Biochemist: The target is a bacterial heavy-metal-associated domain-containing protein: MNDTALKNKVIQTLLDIIPHLEIAHHIPGRIRLRISFSGIESLQGVDLGNHVNQIPGILSVRVNALALSAVVEYDPERLDPGLWEALAGLKDRPEQTKEVVDRLLALWG

The starting nanobody, numbered sequentially along its chain, is: QVQLVESGGGSVQPGGSLRLSCVVSGYTSGIQDHGWFRQVPGKGLEWVSGIDRRYGDTYYADSVKGRFTISQDNAKNTVYLQMNSLKPEDTAMYYCAAERNPRGSGTYYLYWGKGTQVTVSS

The predicted pose of the binder on its target:
Amino acid sequence: MNDTALKNKVIQTLLDIIPHLEIAHHIPGRIRLRISFSGIESLQGVDLGNHVNQIPGILSVRVNALALSAVVEYDPERLDPGLWEALAGLKDRPEQTKEVVDRLLALWG
Amino acid sequence: QVQLVESGGGSVQPGGSLRLSCVVSGYTSGIQDHGWFRQVPGKGLEWVSGIDRRYGDTYYADSVKGRFTISQDNAKNTVYLQMNSLKPEDTAMYYCAAERNPRGSGTYYLYWGKGTQVTVSS
Repeated sequence: MNDTALKNKVIQTLLDIIPHLEIAHHIPGRIRLRISFSGIESLQGVDLGNHVNQIPGILSVRVNALALSAVVEYDPERLDPGLWEALAGLKDRPEQTKEVVDRLLALWG
Repeated sequence: QVQLVESGGGSVQPGGSLRLSCVVSGYTSGIQDHGWFRQVPGKGLEWVSGIDRRYGDTYYADSVKGRFTISQDNAKNTVYLQMNSLKPEDTAMYYCAAERNPRGSGTYYLYWGKGTQVTVSS
């Protein structure tokens, strides 16, 4: 299996869900996300642990679909808290996508 | 296998109140949360409220905060939505929903009732 292809699939999955997310509360190591209902519908049946937990530094993901929220726990020494802010901002600044993707890819390497 | 049946809808004048009920039956293993959604004909489904079944935490759309209250009676397997200070824009078909979360893997499935109509008009 091509490791680059696997990383790109994980990144593309994340980029597809970013427009549906807003940061509700964030401290280093723990972020609570608000998810639009269209995002909740699109993720139904998806094994999020098999996709999102592939990102280095992610420790757990818990979704409360009927509260339109998720909580992600992560290692802030591995995954820079500022990267979450950059990701959440991409829907408003899509020209920054390449820079943010490069930061994400750097997590693997 | 899991069934959700809503009731309590009807017609009311602006400022009035209604209480919706949702009876949950069948195979309920793994059901963690419940919610209410609504739909105006020709528009998409809109989230209204949610409740965490285990801890009782409640959540509301901004458009209904302070007017609607979600609650549950686990002994009766029933979820409620108390709707006060109703406005014409609350007119919609209201659906009860349940979320099943097998094994805590982040995977979830949604189940829906048939809906109950709420009409608010002068």

All structures and binding outcomes here are computed predictions, not measurements.

What does Y108L do in the nanobody's CDR3?

Structural biologist: It is predicted to impair binding. Tyr108 hydrogen-bonds to the backbone of target Ile40 and rests against Ile40, Leu43, Gln44, Val63 and Ala65. The mutant cannot be placed reliably, but leucine is shorter and has no side-chain donor, so it probably neither fills that space nor makes the bond.

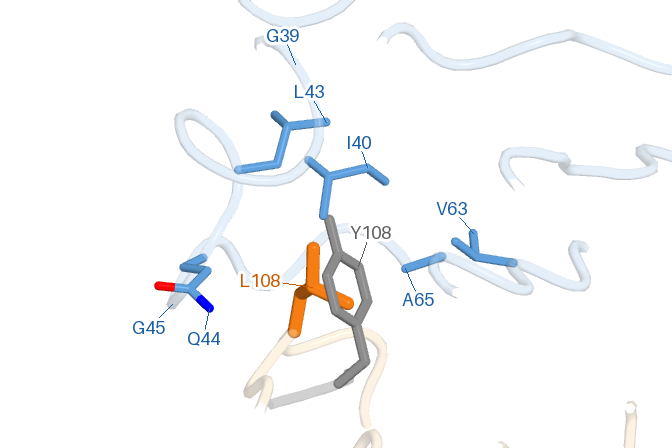
Y108L near target Ile40, Leu43 and Val63, with the old side chain gray, the new one orange and target residues blue. Each close-up shows one of several predicted models, with close polar atoms joined by dashes; the text counts only contacts that most of the models share.

Biochemist: How about Y108F with Y109W?

Structural biologist: This mutant is predicted to bind worse than the incumbent, still the starting design, and its pose is uncertain. Phenylalanine lacks the hydroxyl that can bond to target Ile40, while tryptophan enlarges the ring lying against target Gly45. Either could be responsible.

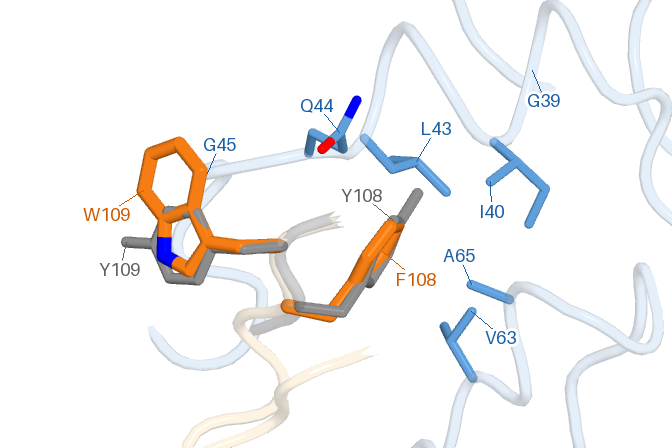
Y108F and Y109W beside target Ile40, Gln44 and Gly45.

Biochemist: And Y109L?

Structural biologist: We expect a weaker binder. Tyr109 covers target Gly45, where the absence of a side chain lets a flat ring approach the backbone. Branched leucine may fit that surface less well, though there is no dependable model to check.

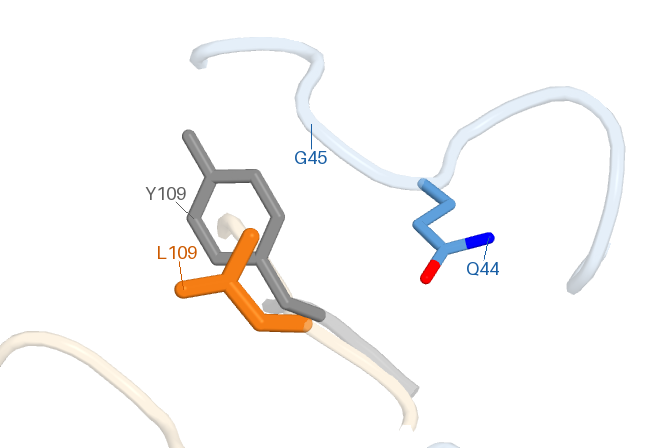
Y109L overlaid on the incumbent's pose, near target Gln44 and Gly45.

Biochemist: What happens with L110N, also in CDR3?

Structural biologist: It is predicted to be damaging. Leu110 touches target Gln44 and Leu66, and its backbone hydrogen-bonds to Gln44. No clear binding mode emerges for the mutant. Asparagine could keep a backbone bond, so the likelier problem is a polar amide beside hydrophobic Leu66.

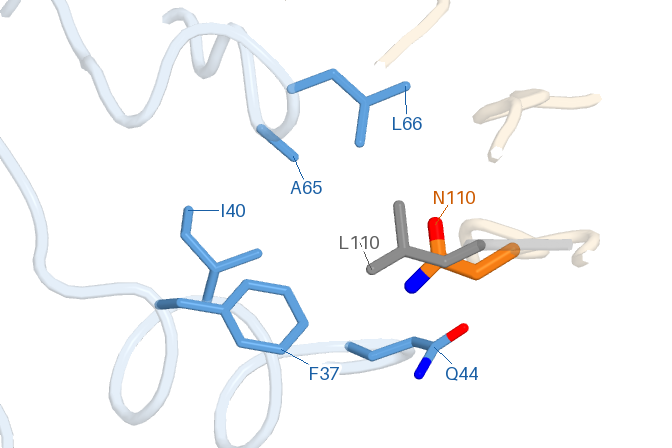
L110N overlaid on the incumbent's pose, near target Gln44 and Leu66.

Biochemist: What about Y59R in CDR2?

Structural biologist: Arginine there is predicted to impair binding, and the complex is unresolved. Tyr59 lies against target Ala67, whose methyl group plausibly suits an aromatic face better than a flexible, charged chain.

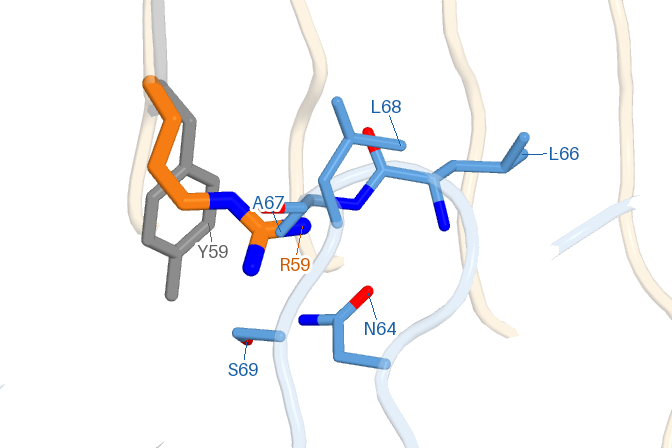
Y59R overlaid on the incumbent's pose, near target Asn64 and Ala67.

Biochemist: Suppose D33P in CDR1 accompanies Y108L.

Structural biologist: The pair is predicted to bind worse, with no trustworthy pose. Asp33 contacts target Leu66, and proline could distort its loop. But Y108L, which gives up the ring beside target Ile40, is already unfavorable alone, so proline's effect is unknown.

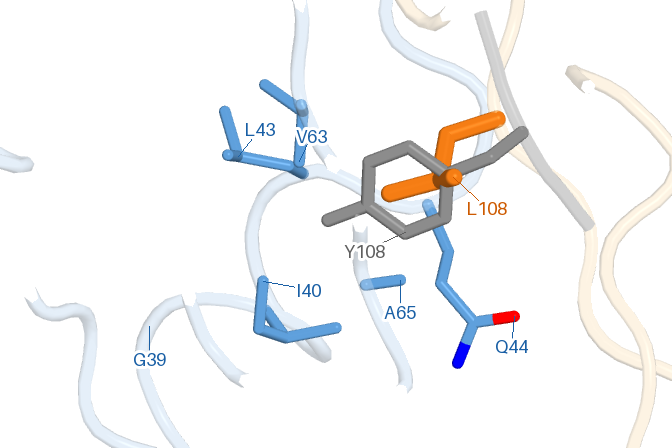
The Y108L site of the double mutant, with target Ile40, Leu43 and Val63.

Biochemist: How do G106A and L110S fare together in CDR3?

Structural biologist: They are expected to give a weaker binder. Gly106 only grazes target Val46, Leu48, Val61 and Val63, and the mutant's placement is too uncertain to show what alanine adds. Serine removes hydrophobic bulk beside target Leu66, which would echo L110N, but the two effects cannot be separated.

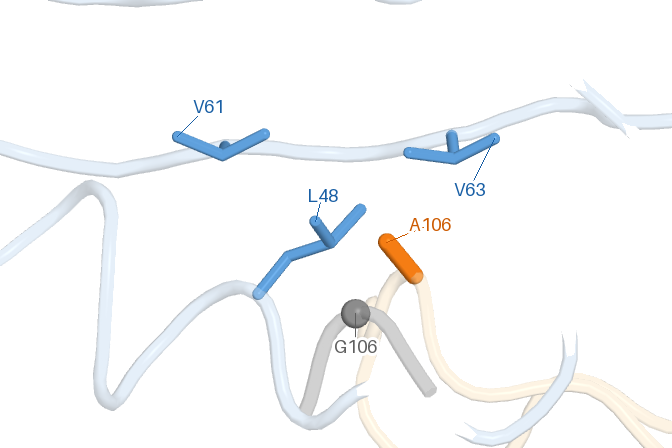
G106A overlaid on the incumbent's pose, near target Leu48, Val61 and Val63.

Biochemist: What does Y109R do?

Structural biologist: It is predicted to bind worse, and the model settles on no firm arrangement. Like leucine, arginine removes the aromatic ring over target Gly45. Two such different replacements faring poorly suggests that tyrosine's shape matters.

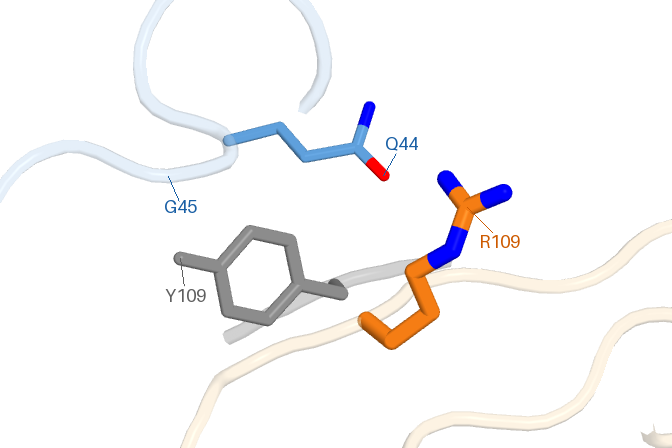
Y109R overlaid on the incumbent's pose, beside target Gln44 and Gly45.

Biochemist: And G50N in CDR2 with L110F?

Structural biologist: That combination is predicted to be damaging. Gly50 just brushes target Leu66, and Leu110 also meets that residue. A polar amide at one site or a bulky ring at the other could disturb the fit, but without a credible pose neither can be singled out.

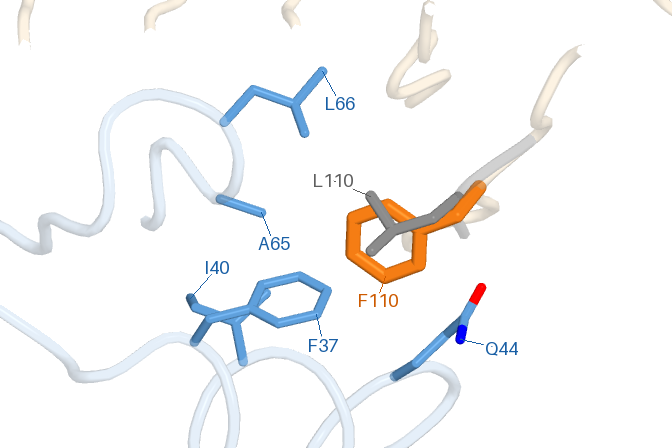
L110F overlaid on the incumbent's pose, near target Phe37, Gln44 and Leu66.

Biochemist: What comes of Y59W?

Structural biologist: It is predicted to improve binding, and this mutant becomes the incumbent. Trp59 sits against target Ala67 just as tyrosine does, so the contacts alone don't explain the gain. The broader ring may cover that small nonpolar patch more fully.

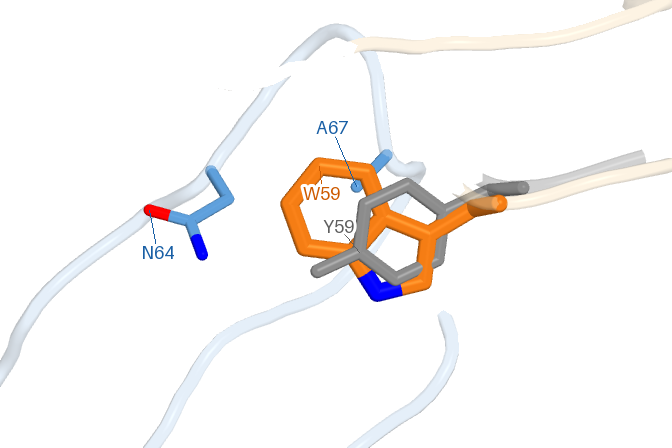
Y59W beside target Asn64 and Ala67.

Biochemist: With Trp59 in place, what about G50A and G106L?

Structural biologist: The mutant is predicted to bind better, so both mutations carry forward. Where the glycines make only glancing contact, Ala50 now meets target Leu66 and Ala67, and Leu106 nestles against target Leu48, Gly49 and Val61. Binder Asp33 and Asp52 also gain hydrogen bonds to target Asn64, while Glu99 loses its bond to the target's Leu66 backbone and Tyr108 its contact with Val63. Filling nonpolar gaps probably helps, though neither mutation can take the credit alone.

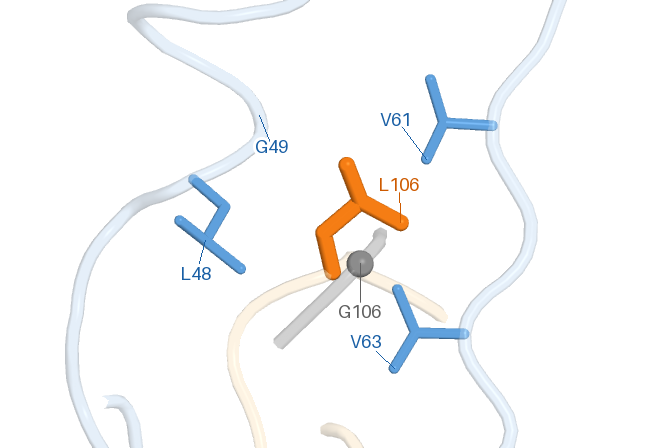
G106L with target Leu48, Gly49, Val61 and Val63.

Biochemist: How does A98R with Y109L compare, both in CDR3?

Structural biologist: It is predicted to bind far worse than the new incumbent, and cannot be positioned with confidence. Ala98 lies at the fringe of target Leu66, where a long, charged residue may be hard to accommodate. Y109L again removes the ring over target Gly45, so arginine's share is unclear.

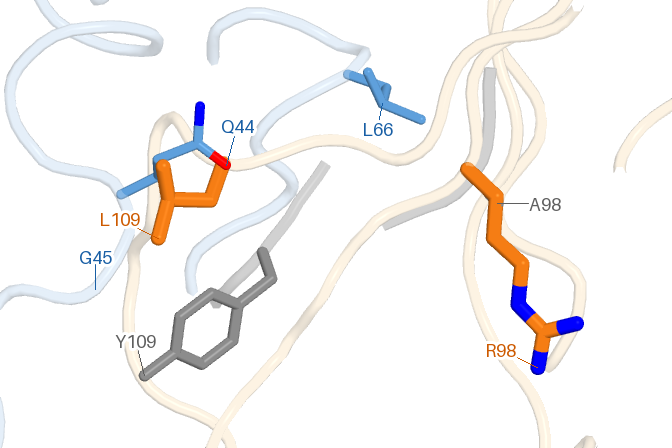
A98R and Y109L overlaid on the incumbent's pose, near target Gln44, Gly45 and Leu66.

Biochemist: What about E99F and L110F in the same loop?

Structural biologist: We expect a much weaker binder. Glu99 hydrogen-bonds to the backbone of target Ala65 and lies along Ala65 and Leu66. Phenylalanine cannot make that bond, and another ring replacing Leu110 might crowd Leu66. With the pose in doubt, both explanations remain open.

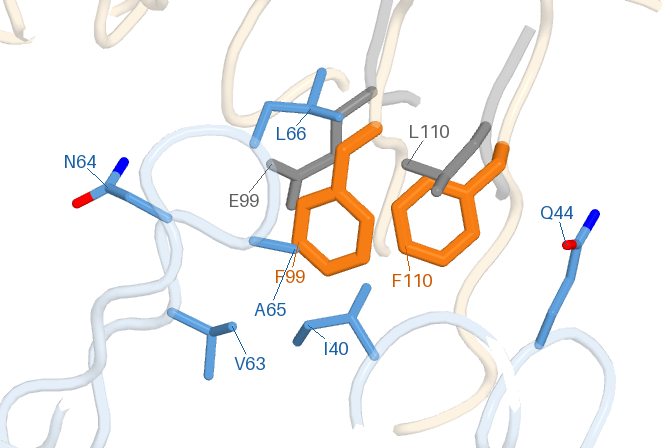
E99F and L110F near target Gln44, Ala65 and Leu66.

Biochemist: And W59V with L110T?

Structural biologist: Together they are predicted to impair binding severely, leaving no convincing complex. In the incumbent, Trp59 spans target Asn64 and Ala67, while Leu110 reaches Gln44 and Leu66. Both replacements are smaller and branch close to the backbone, so either may fall short of its partners.

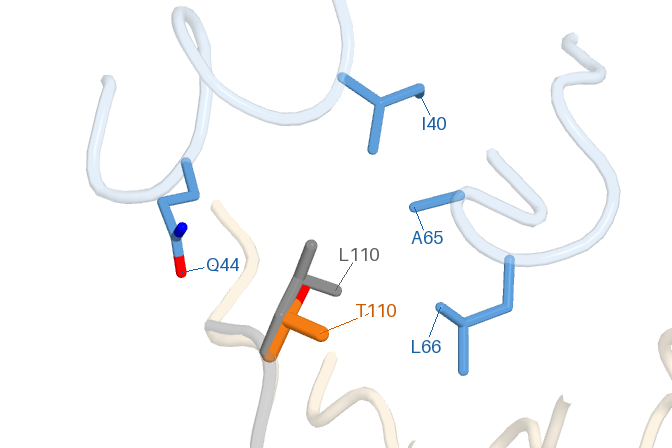
L110T overlaid on the incumbent's pose, near target Gln44 and Leu66.

Biochemist: What does A97V do at the base of CDR3?

Structural biologist: It is predicted to bind worse. Val97 touches target Leu66 as alanine does, and binder Glu99 regains its bond to the Leu66 backbone. However, binder Asp52 loses its hydrogen bond to target Asn64, Asp33 its close packing with Asn64, and Ala50 its contact with Ala67. The extra bulk seems to shift the neighboring interface, so Ala97 stays.

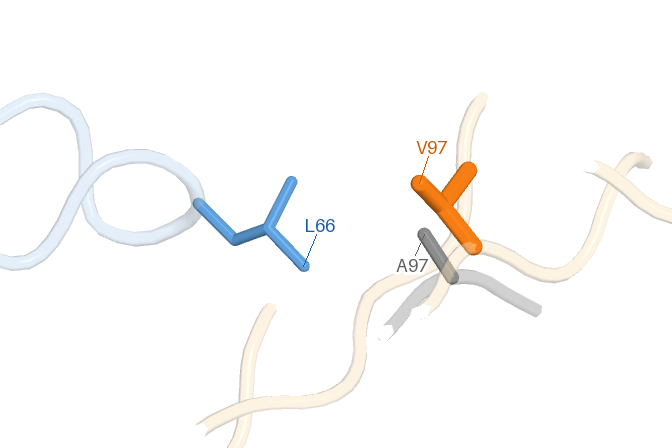
A97V beside target Leu66.

Biochemist: How about E99Y alone?

Structural biologist: It is predicted to be highly damaging, with no reliable pose. Glu99's carboxylate can accept a hydrogen bond from the backbone of target Ala65. Tyrosine has a hydroxyl, but on a rigid, bulky ring that probably cannot reproduce that geometry.

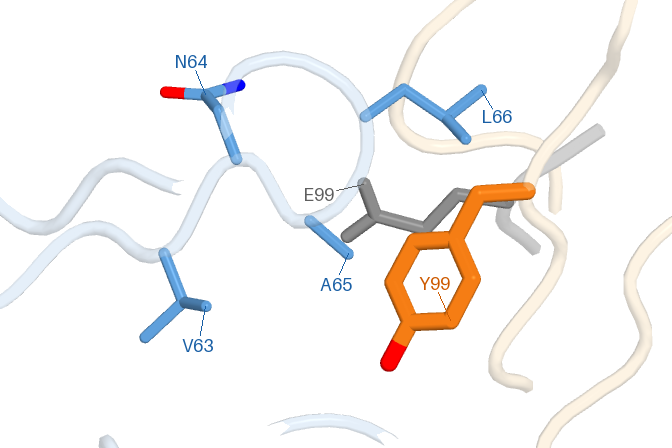
E99Y near target Asn64, Ala65 and Leu66.

Biochemist: And G35L in CDR1 with E99V?

Structural biologist: This mutant is predicted to bind much worse, and its placement is uncertain. Gly35 skims target Leu66 and may leave no room for leucine. Valine cannot replace Glu99's bond to target Ala65, which fits the other results at that position, although either mutation could contribute.

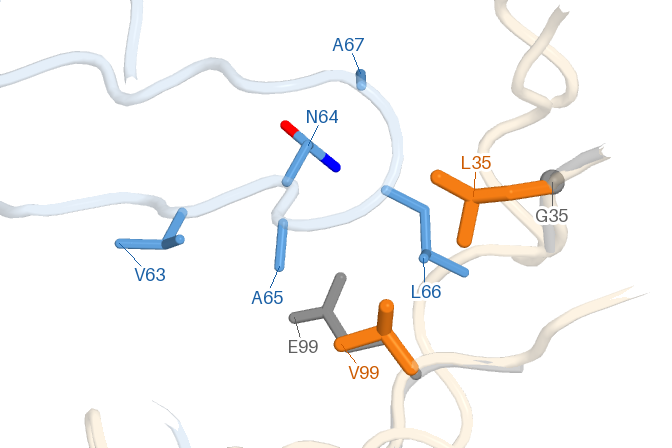
G35L and E99V overlaid on the incumbent's pose, near target Ala65, Leu66 and Ala67.

Biochemist: What happens with Y108W?

Structural biologist: It is predicted to be advantageous and becomes the incumbent. Trp108 keeps the hydrogen bond to target Ile40, presumably through its indole NH, and the backbone pairing with Gly45. It retains tyrosine's other contacts and extends to target Leu48 and Val63. Binder Leu106 gains a backbone bond with Leu48 and Glu99 recovers its bond to Leu66, while Thr107 loses one to target Val46. A large ring with a donor appears to suit this site, and neither leucine nor phenylalanine offers both.

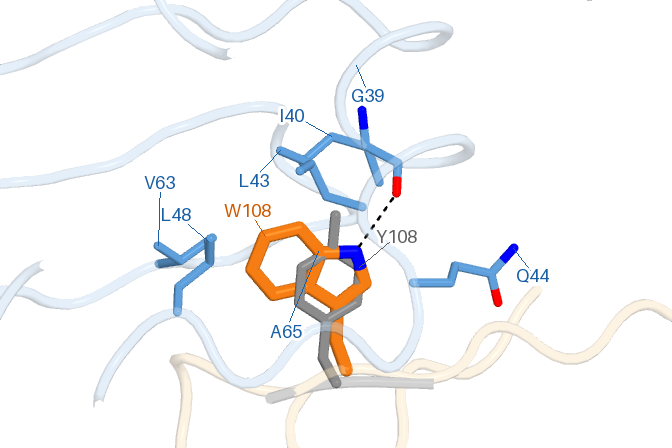
Y108W among target Ile40, Leu43, Leu48, Val63 and Ala65.

Biochemist: Which design is best overall?

Structural biologist: The one carrying G50A, Y59W, G106L and Y108W. It is predicted to bind far better than the start, with a confidently modelled interface.

Its sequence is: QVQLVESGGGSVQPGGSLRLSCVVSGYTSGIQDHGWFRQVPGKGLEWVSAIDRRYGDTWYADSVKGRFTISQDNAKNTVYLQMNSLKPEDTAMYYCAAERNPRGSLTWYLYWGKGTQVTVSS

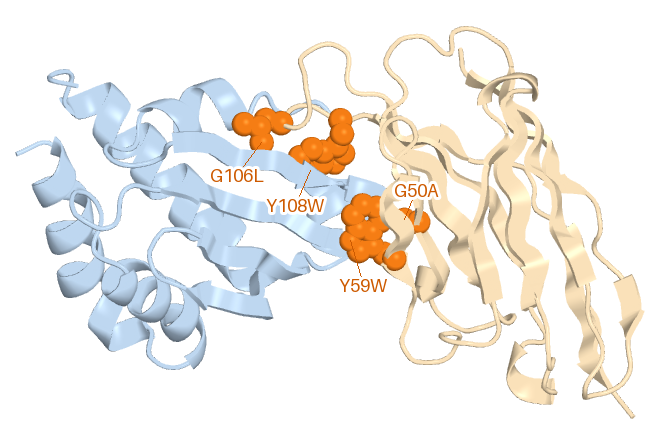
The final complex, with the target pale blue, the binder pale orange and side chains that differ from the start as orange spheres.

Biochemist: So what does this target want from a binder?

Structural biologist: The predictions favor close nonpolar packing combined with hydrogen bonds to its exposed backbone. Target Leu66 is a hub, surrounded by binder residues including Phe37, Ala50, Ala97 and Leu110. Framework Trp47 bonds to its backbone, while binder Phe37, Leu45 and Trp112 meet the target's own Phe37.

In CDR3, they favor tryptophan at 108 to fill the site by target Ile40 and Leu43, tyrosine at 109 over Gly45, leucine at 110, and glutamate at 99 for the backbone of Ala65 and Leu66. Leucine at 106, against target Val61 and Val63, and alanine at 50 are supported as a pair. A broad aromatic at 59 suits target Ala67. On the polar side, binder Asp33 and Asp52 bond to target Asn64, and Asp52 forms a salt bridge with Arg62, though those roles are not tested individually.

The predictions argue against losing the ring at 59, 108 or 109, putting a polar residue at 110, enlarging Ala97, or trading Glu99 for an aromatic or hydrophobic side chain.